# Antibody Fv replacements at the surface of an archaeal OB domain

The binder covered a face of strands and adjoining loops on an OB domain-containing protein from a Theionarchaea archaeon, where aromatic side chains lay among acidic and polar ones. All structures and binding effects described here were predicted, not measured, and may be mistaken.

Target sequence: MRWEDNIPVINWRDAHKYYNQYVIVEGTIVDTFNSGNVCFLNFHTDYQYFTAVIFACDFPGFLMSPEVFYCGKKVYIIGIIKEYNGSPEIIVKTPQQIRVIRKGGWLYRLQ

Starting Fv: VH: QVQLLESGAVLARPGTSVKISCKASGFTFTSYGIHWVKQRPGQGLEWIGGNRPYSGKKMYDPKFQGRVTITADTSTSTVFMELSSLRSEDTAVYYCARFPRRPADYWGQGTLVTVSS VL: DIQMTQSPSSLSASVGDRVTITCKASQDLDIYLSWYQQKPEKAPKSLIYYANILEDGVPSRFSGSGSGTDYTLTISSLQPEDFATYYCLQDVRSLKTFGGGTKVEIK

Binder residues are marked HC (heavy chain) or LC (light chain), and unmarked residues belong to the target. Numbering runs sequentially along each chain. Each mutant was built on and compared with the baseline, the best design up to that point.

## The CDR2 loops

The first mutant carried phenylalanine in place of both HC Tyr54 and LC Tyr50. The former had rested on Gln48 and Tyr49, while the latter had packed against Phe40, Phe55, Tyr84 and Glu89 and hydrogen-bonded to Glu89. The predicted direction for binding was sharply downward. No reliable pose emerged, and the effects of the two missing hydroxyls could not be separated.

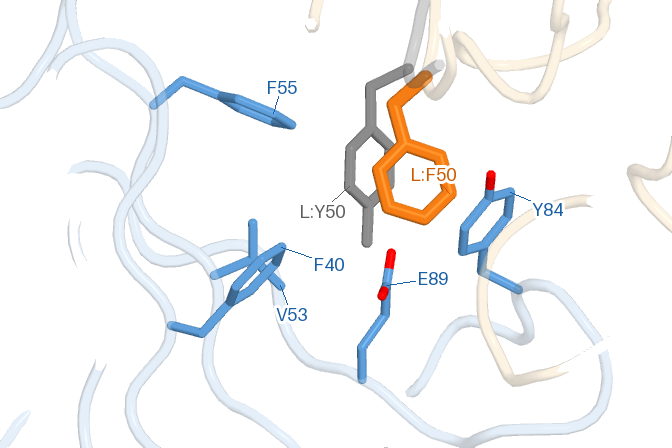
Phenylalanine (orange) in place of LC Tyr50 (gray), overlaid on the earlier pose, with target Phe40, Phe55, Tyr84 and Glu89 in blue. These views use one predicted model apiece and draw its polar contacts as dashes; the text follows the consensus of the predictions, so the two can differ.

Leucine was next put in place of LC Ile53, which had touched Asn37, Val38 and Phe55. Applied to the baseline, it strongly disfavored predicted binding. The complex could not be modelled with confidence. Because the two residues are isomers, side-chain shape probably mattered more than hydrophobicity.

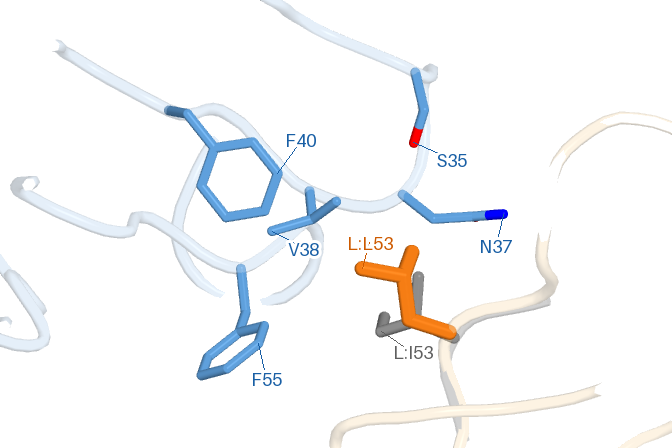
Leucine in place of LC Ile53, overlaid on the earlier pose near Asn37, Val38 and Phe55.

Phenylalanine in place of LC Tyr50, the ring bonded to Glu89, was then examined alone. Under this replacement, computed affinity fell steeply. The binding mode was again uncertain. Only a hydroxyl had been removed, suggesting that Glu89 needed a polar partner in these aromatic surroundings.

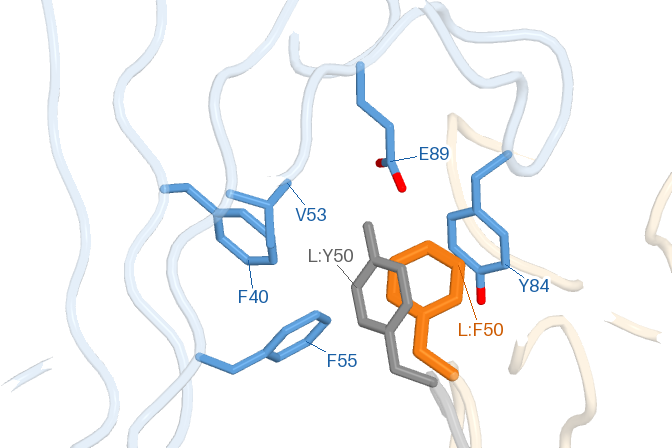
Phenylalanine in place of LC Tyr50, overlaid on the earlier pose near Phe40, Tyr84 and Glu89.

## The CDR3 loops and the Lys82–Glu89 stretch

Serine in place of HC Ala104 was paired with alanine in place of LC Val92, neither original residue having made steady target contact. Predicted binding moved upward, and the pair entered the baseline. The new residues made no steady contact either, and a backbone hydrogen bond from HC Phe99 to Asn85 disappeared, so the contacts did not explain the gain.

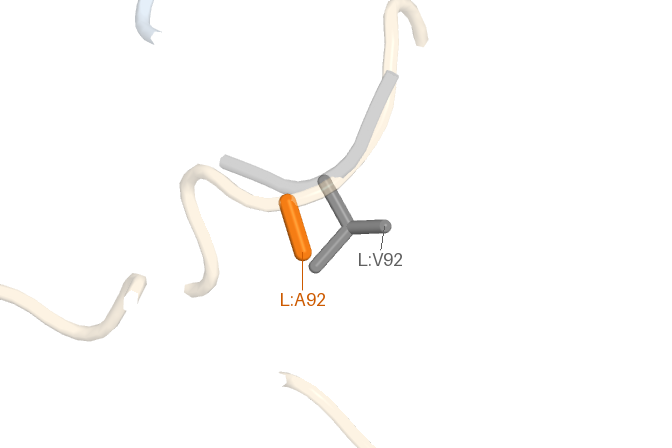
Alanine in place of LC Val92, with no target residue near enough to be drawn.

Another mutant had phenylalanine in place of HC Arg52, a salt-bridge partner of Glu83, and serine in place of LC Tyr32, which had packed on Lys82, Tyr84 and Glu89 and bonded to Glu89. Together they heavily disfavored modelled binding. The phenylalanine touched Gly86, and the serine bonded to Lys82 and touched Tyr84. New hydrogen bonds elsewhere apparently did not offset the two lost glutamate interactions.

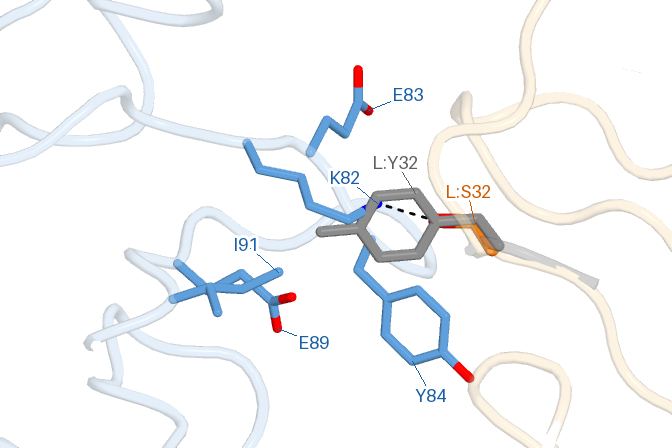
Serine in place of LC Tyr32, beside Lys82, Tyr84 and Glu89.

Isoleucine in place of LC Tyr50 altered the contact with Phe40, Phe55, Tyr84 and Glu89. Expected affinity went far down. No dependable pose was found, consistent with isoleucine offering neither a flat ring nor a donor for Glu89.

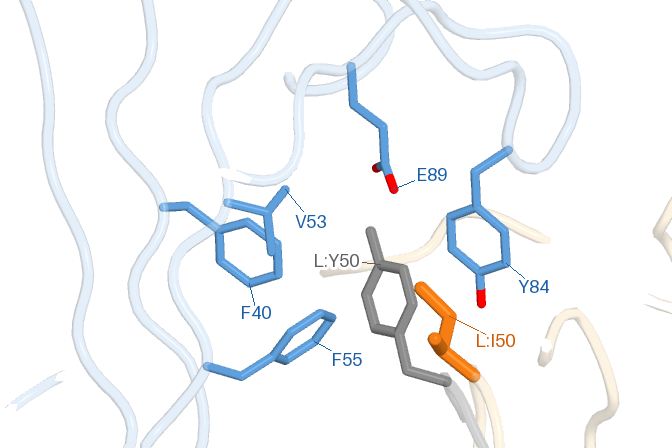
Isoleucine in place of LC Tyr50, overlaid on the earlier pose near Phe55, Tyr84 and Glu89.

## The CDR1 loops and the Asp46–Tyr49 segment

Proline was introduced in place of HC Gly33, which had lacked steady contact. The predicted direction was upward, and the replacement was carried forward. Proline packed on Tyr47, HC Ser31 added packing on Asp46, and HC Tyr54 gained hydrogen bonds with Gln48. The ring may have both supplied nonpolar surface and stiffened the loop.

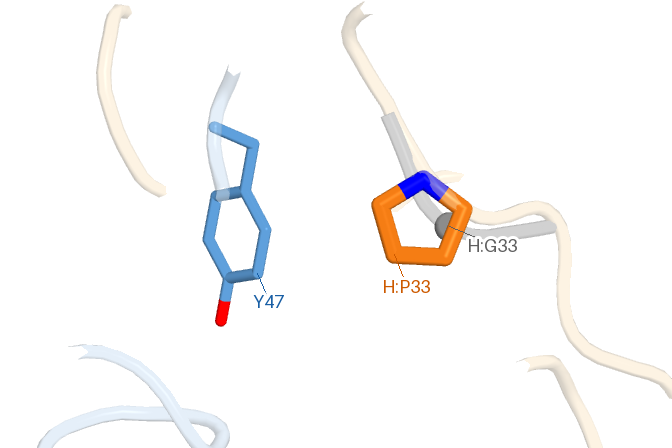
Proline in place of HC Gly33 beside Tyr47, with the earlier binder overlaid on the new pose.

Tyrosine in place of HC Thr30, which had grazed Asp46, accompanied phenylalanine in place of LC Ile31, which had leaned on Phe55. Applied to the baseline, the pair greatly weakened predicted binding. The pose became unreliable, possibly because one or both rings lacked room.

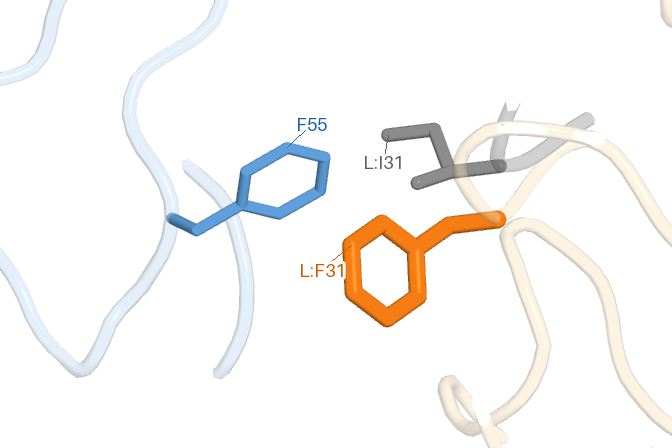
Phenylalanine in place of LC Ile31, beside Phe55.

Aspartate was placed at the position of HC Tyr54, which by then packed on His16, Gln48, Tyr49 and Pro88 and hydrogen-bonded with Gln48. Computed affinity went down. Aspartate only brushed Gln48, and was probably too short to span the surface the ring had covered.

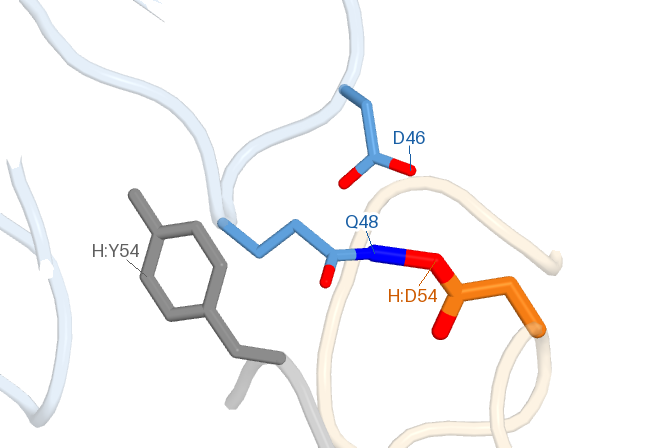
Aspartate in place of HC Tyr54 near Asp46 and Gln48, with the earlier binder overlaid on the new pose.

Tryptophan in place of that same HC Tyr54 was combined with alanine in place of HC Arg102, which had bonded to Asn42 and the backbone of His44, Asp46 and Tyr49. Predicted binding shifted downward. Tryptophan packed only on Gln48, and alanine scarcely reached Phe40. Either loss of contacts could have been responsible.

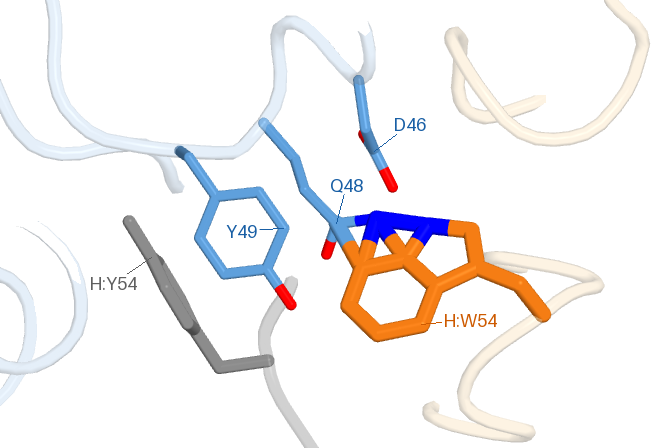
Tryptophan in place of HC Tyr54 near Gln48 and Tyr49, with the earlier binder overlaid on the new pose.

## The aromatic face and its rim

Serine in place of HC Pro103, which had touched Phe33, was paired with arginine in place of LC Tyr50, whose contacts now included Val53. The combination strongly disfavored computed binding. No convincing pose resulted. Arginine can pair with glutamate but may have suited the nonpolar neighbors poorly, although the serine could also have contributed.

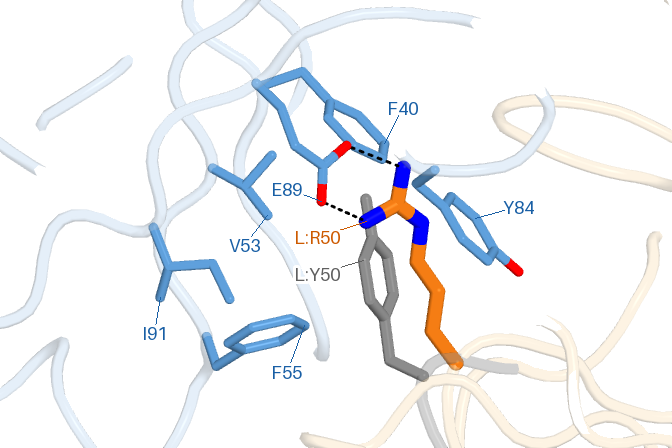
Arginine in place of LC Tyr50, among Phe40, Val53, Phe55, Tyr84 and Glu89.

Tryptophan in place of LC Tyr50 put a larger ring at the site bounded by Phe40, Val53, Phe55, Tyr84 and Glu89. Modelled affinity dropped sharply. The pose was unresolved, and the site seemed to require both the size of tyrosine and the placement of its hydroxyl.

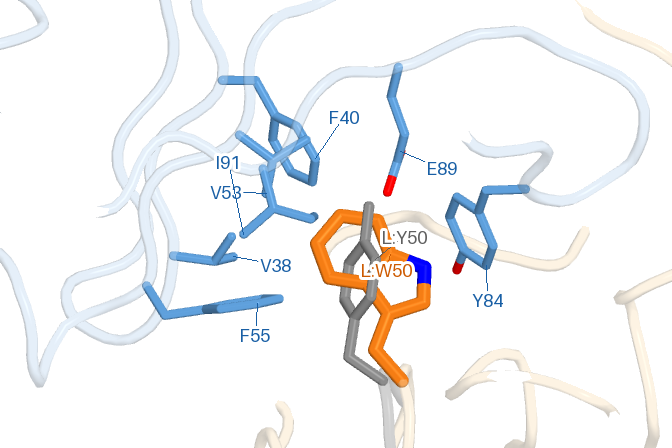
Tryptophan in place of LC Tyr50, overlaid on the earlier pose near Phe40, Val53, Phe55 and Glu89.

Methionine was tried in place of HC Ser31, which had hydrogen-bonded to Asp46 and, backbone to backbone, to Tyr47. The expected direction for binding was downward. Methionine packed on Thr45 and Tyr47, but both bonds vanished, as did the contacts of HC Tyr54 with Gln48. A small polar residue probably let this edge seat more closely.

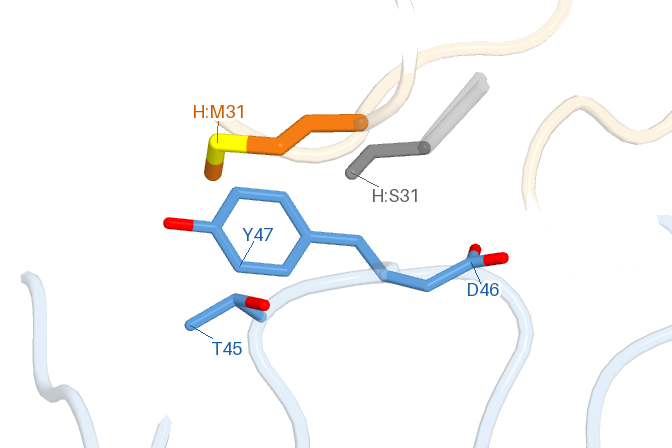
Methionine in place of HC Ser31, beside Thr45, Asp46 and Tyr47.

Tyrosine in place of HC Pro100, whose backbone had bonded to Tyr84 and Asn85, came with alanine in place of LC Ile53, the neighbor of Asn37, Val38 and Phe55. The pair disfavored predicted binding. Tyrosine engaged Tyr47 instead, HC Arg101 and HC Pro103 lost contacts, and alanine only skimmed Asn37 and Val38. A shifted HC CDR3, thinner LC packing or both may have been the cause.

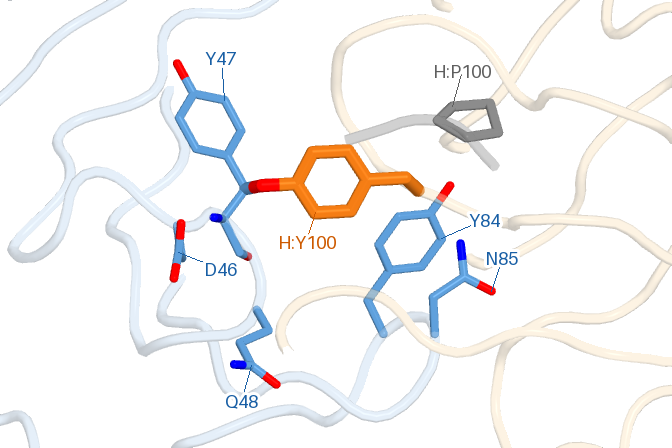
Tyrosine in place of HC Pro100, near Tyr47, Tyr84 and Asn85.

Phenylalanine was put in place of LC Asn52, which had made no steady contact. Computed affinity went up, and this mutant became the baseline. The new ring packed on Phe55 with no other reported change in contacts, probably extending the existing hydrophobic cluster.

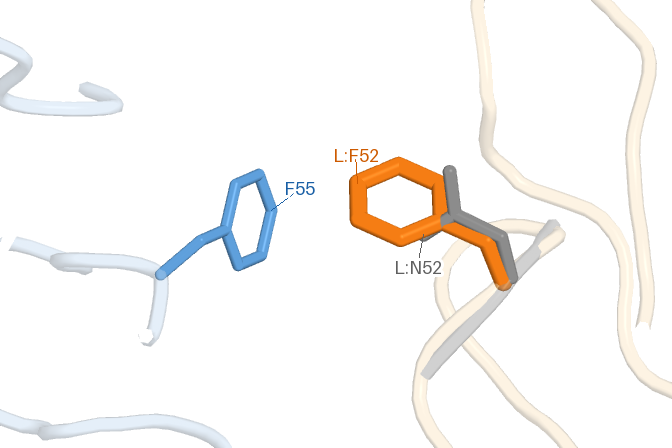
Phenylalanine in place of LC Asn52, beside Phe55.

## The HC loops around Tyr47

Leucine in place of HC Tyr54, the ring lying against His16, Gln48, Tyr49 and Pro88, was joined by glutamine in place of HC Arg102, the partner of Asn42 and nearby backbone. Predicted binding moved downward. Leucine made only marginal contacts. Glutamine kept a bond to Asn42 and packed on Phe40 and Tyr47, but lost the backbone bonds. Both shorter side chains may have contributed.

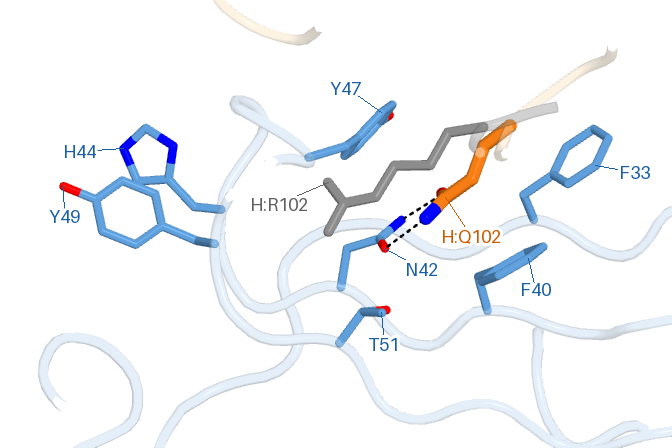
Glutamine in place of HC Arg102, near Phe40, Asn42 and Tyr47.

Phenylalanine in place of HC Tyr32, which had packed on Tyr47, was combined with tyrosine in place of HC Arg102, again altering the Asn42 contact. The pair was roughly neutral for predicted binding, and the baseline was retained. Phenylalanine stayed on Tyr47, while tyrosine bonded to Asp31 and packed on Phe33, Phe40 and Tyr47. These gains may have balanced the loss of the arginine's bonds and several neighboring contacts.

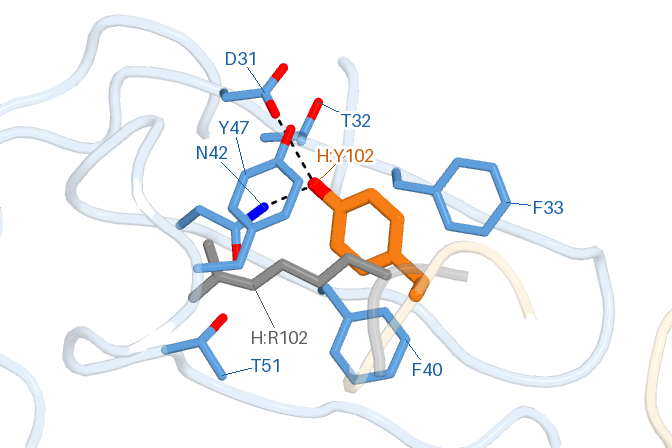
Tyrosine in place of HC Arg102, near Asp31, Phe33, Phe40 and Tyr47.

## The interface as a whole

The best design carried HC Pro33, HC Ser104, LC Phe52 and LC Ala92. It was predicted to bind far better than the starting Fv, with a confidently modelled interface.

Final Fv: VH: QVQLLESGAVLARPGTSVKISCKASGFTFTSYPIHWVKQRPGQGLEWIGGNRPYSGKKMYDPKFQGRVTITADTSTSTVFMELSSLRSEDTAVYYCARFPRRPSDYWGQGTLVTVSS VL: DIQMTQSPSSLSASVGDRVTITCKASQDLDIYLSWYQQKPEKAPKSLIYYAFILEDGVPSRFSGSGSGTDYTLTISSLQPEDFATYYCLQDARSLKTFGGGTKVEIK

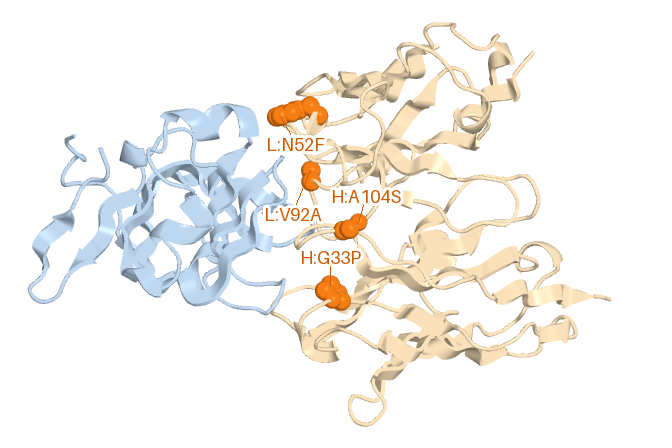
The final complex, with the target in pale blue, the binder in pale orange and the replaced side chains as orange spheres.

The predictions favored tyrosine at LC 50, packing among the target's aromatics and bonding to Glu89, with isoleucine at LC 53 and phenylalanine at LC 52 against Phe55. Along the Asp46–Tyr49 segment, they favored a small polar serine at HC 31, proline at HC 33 and tyrosine at HC 54. HC Pro100, HC Arg101, LC Asp30, LC Tyr32, LC Asp91 and LC Lys96 supplied polar contacts to the Lys82–Glu89 stretch, though none was tested alone. HC 102 appeared to accept either arginine's hydrogen bonds or tyrosine's packing, the latter seen only alongside HC Phe32.

The predictions argued against disturbing LC Tyr50 or LC Ile53, even conservatively, and against giving up hydrogen bonds to Glu89, Asp46 or Gln48. They favored adding nonpolar contact from previously unengaged positions next to Tyr47 and Phe55.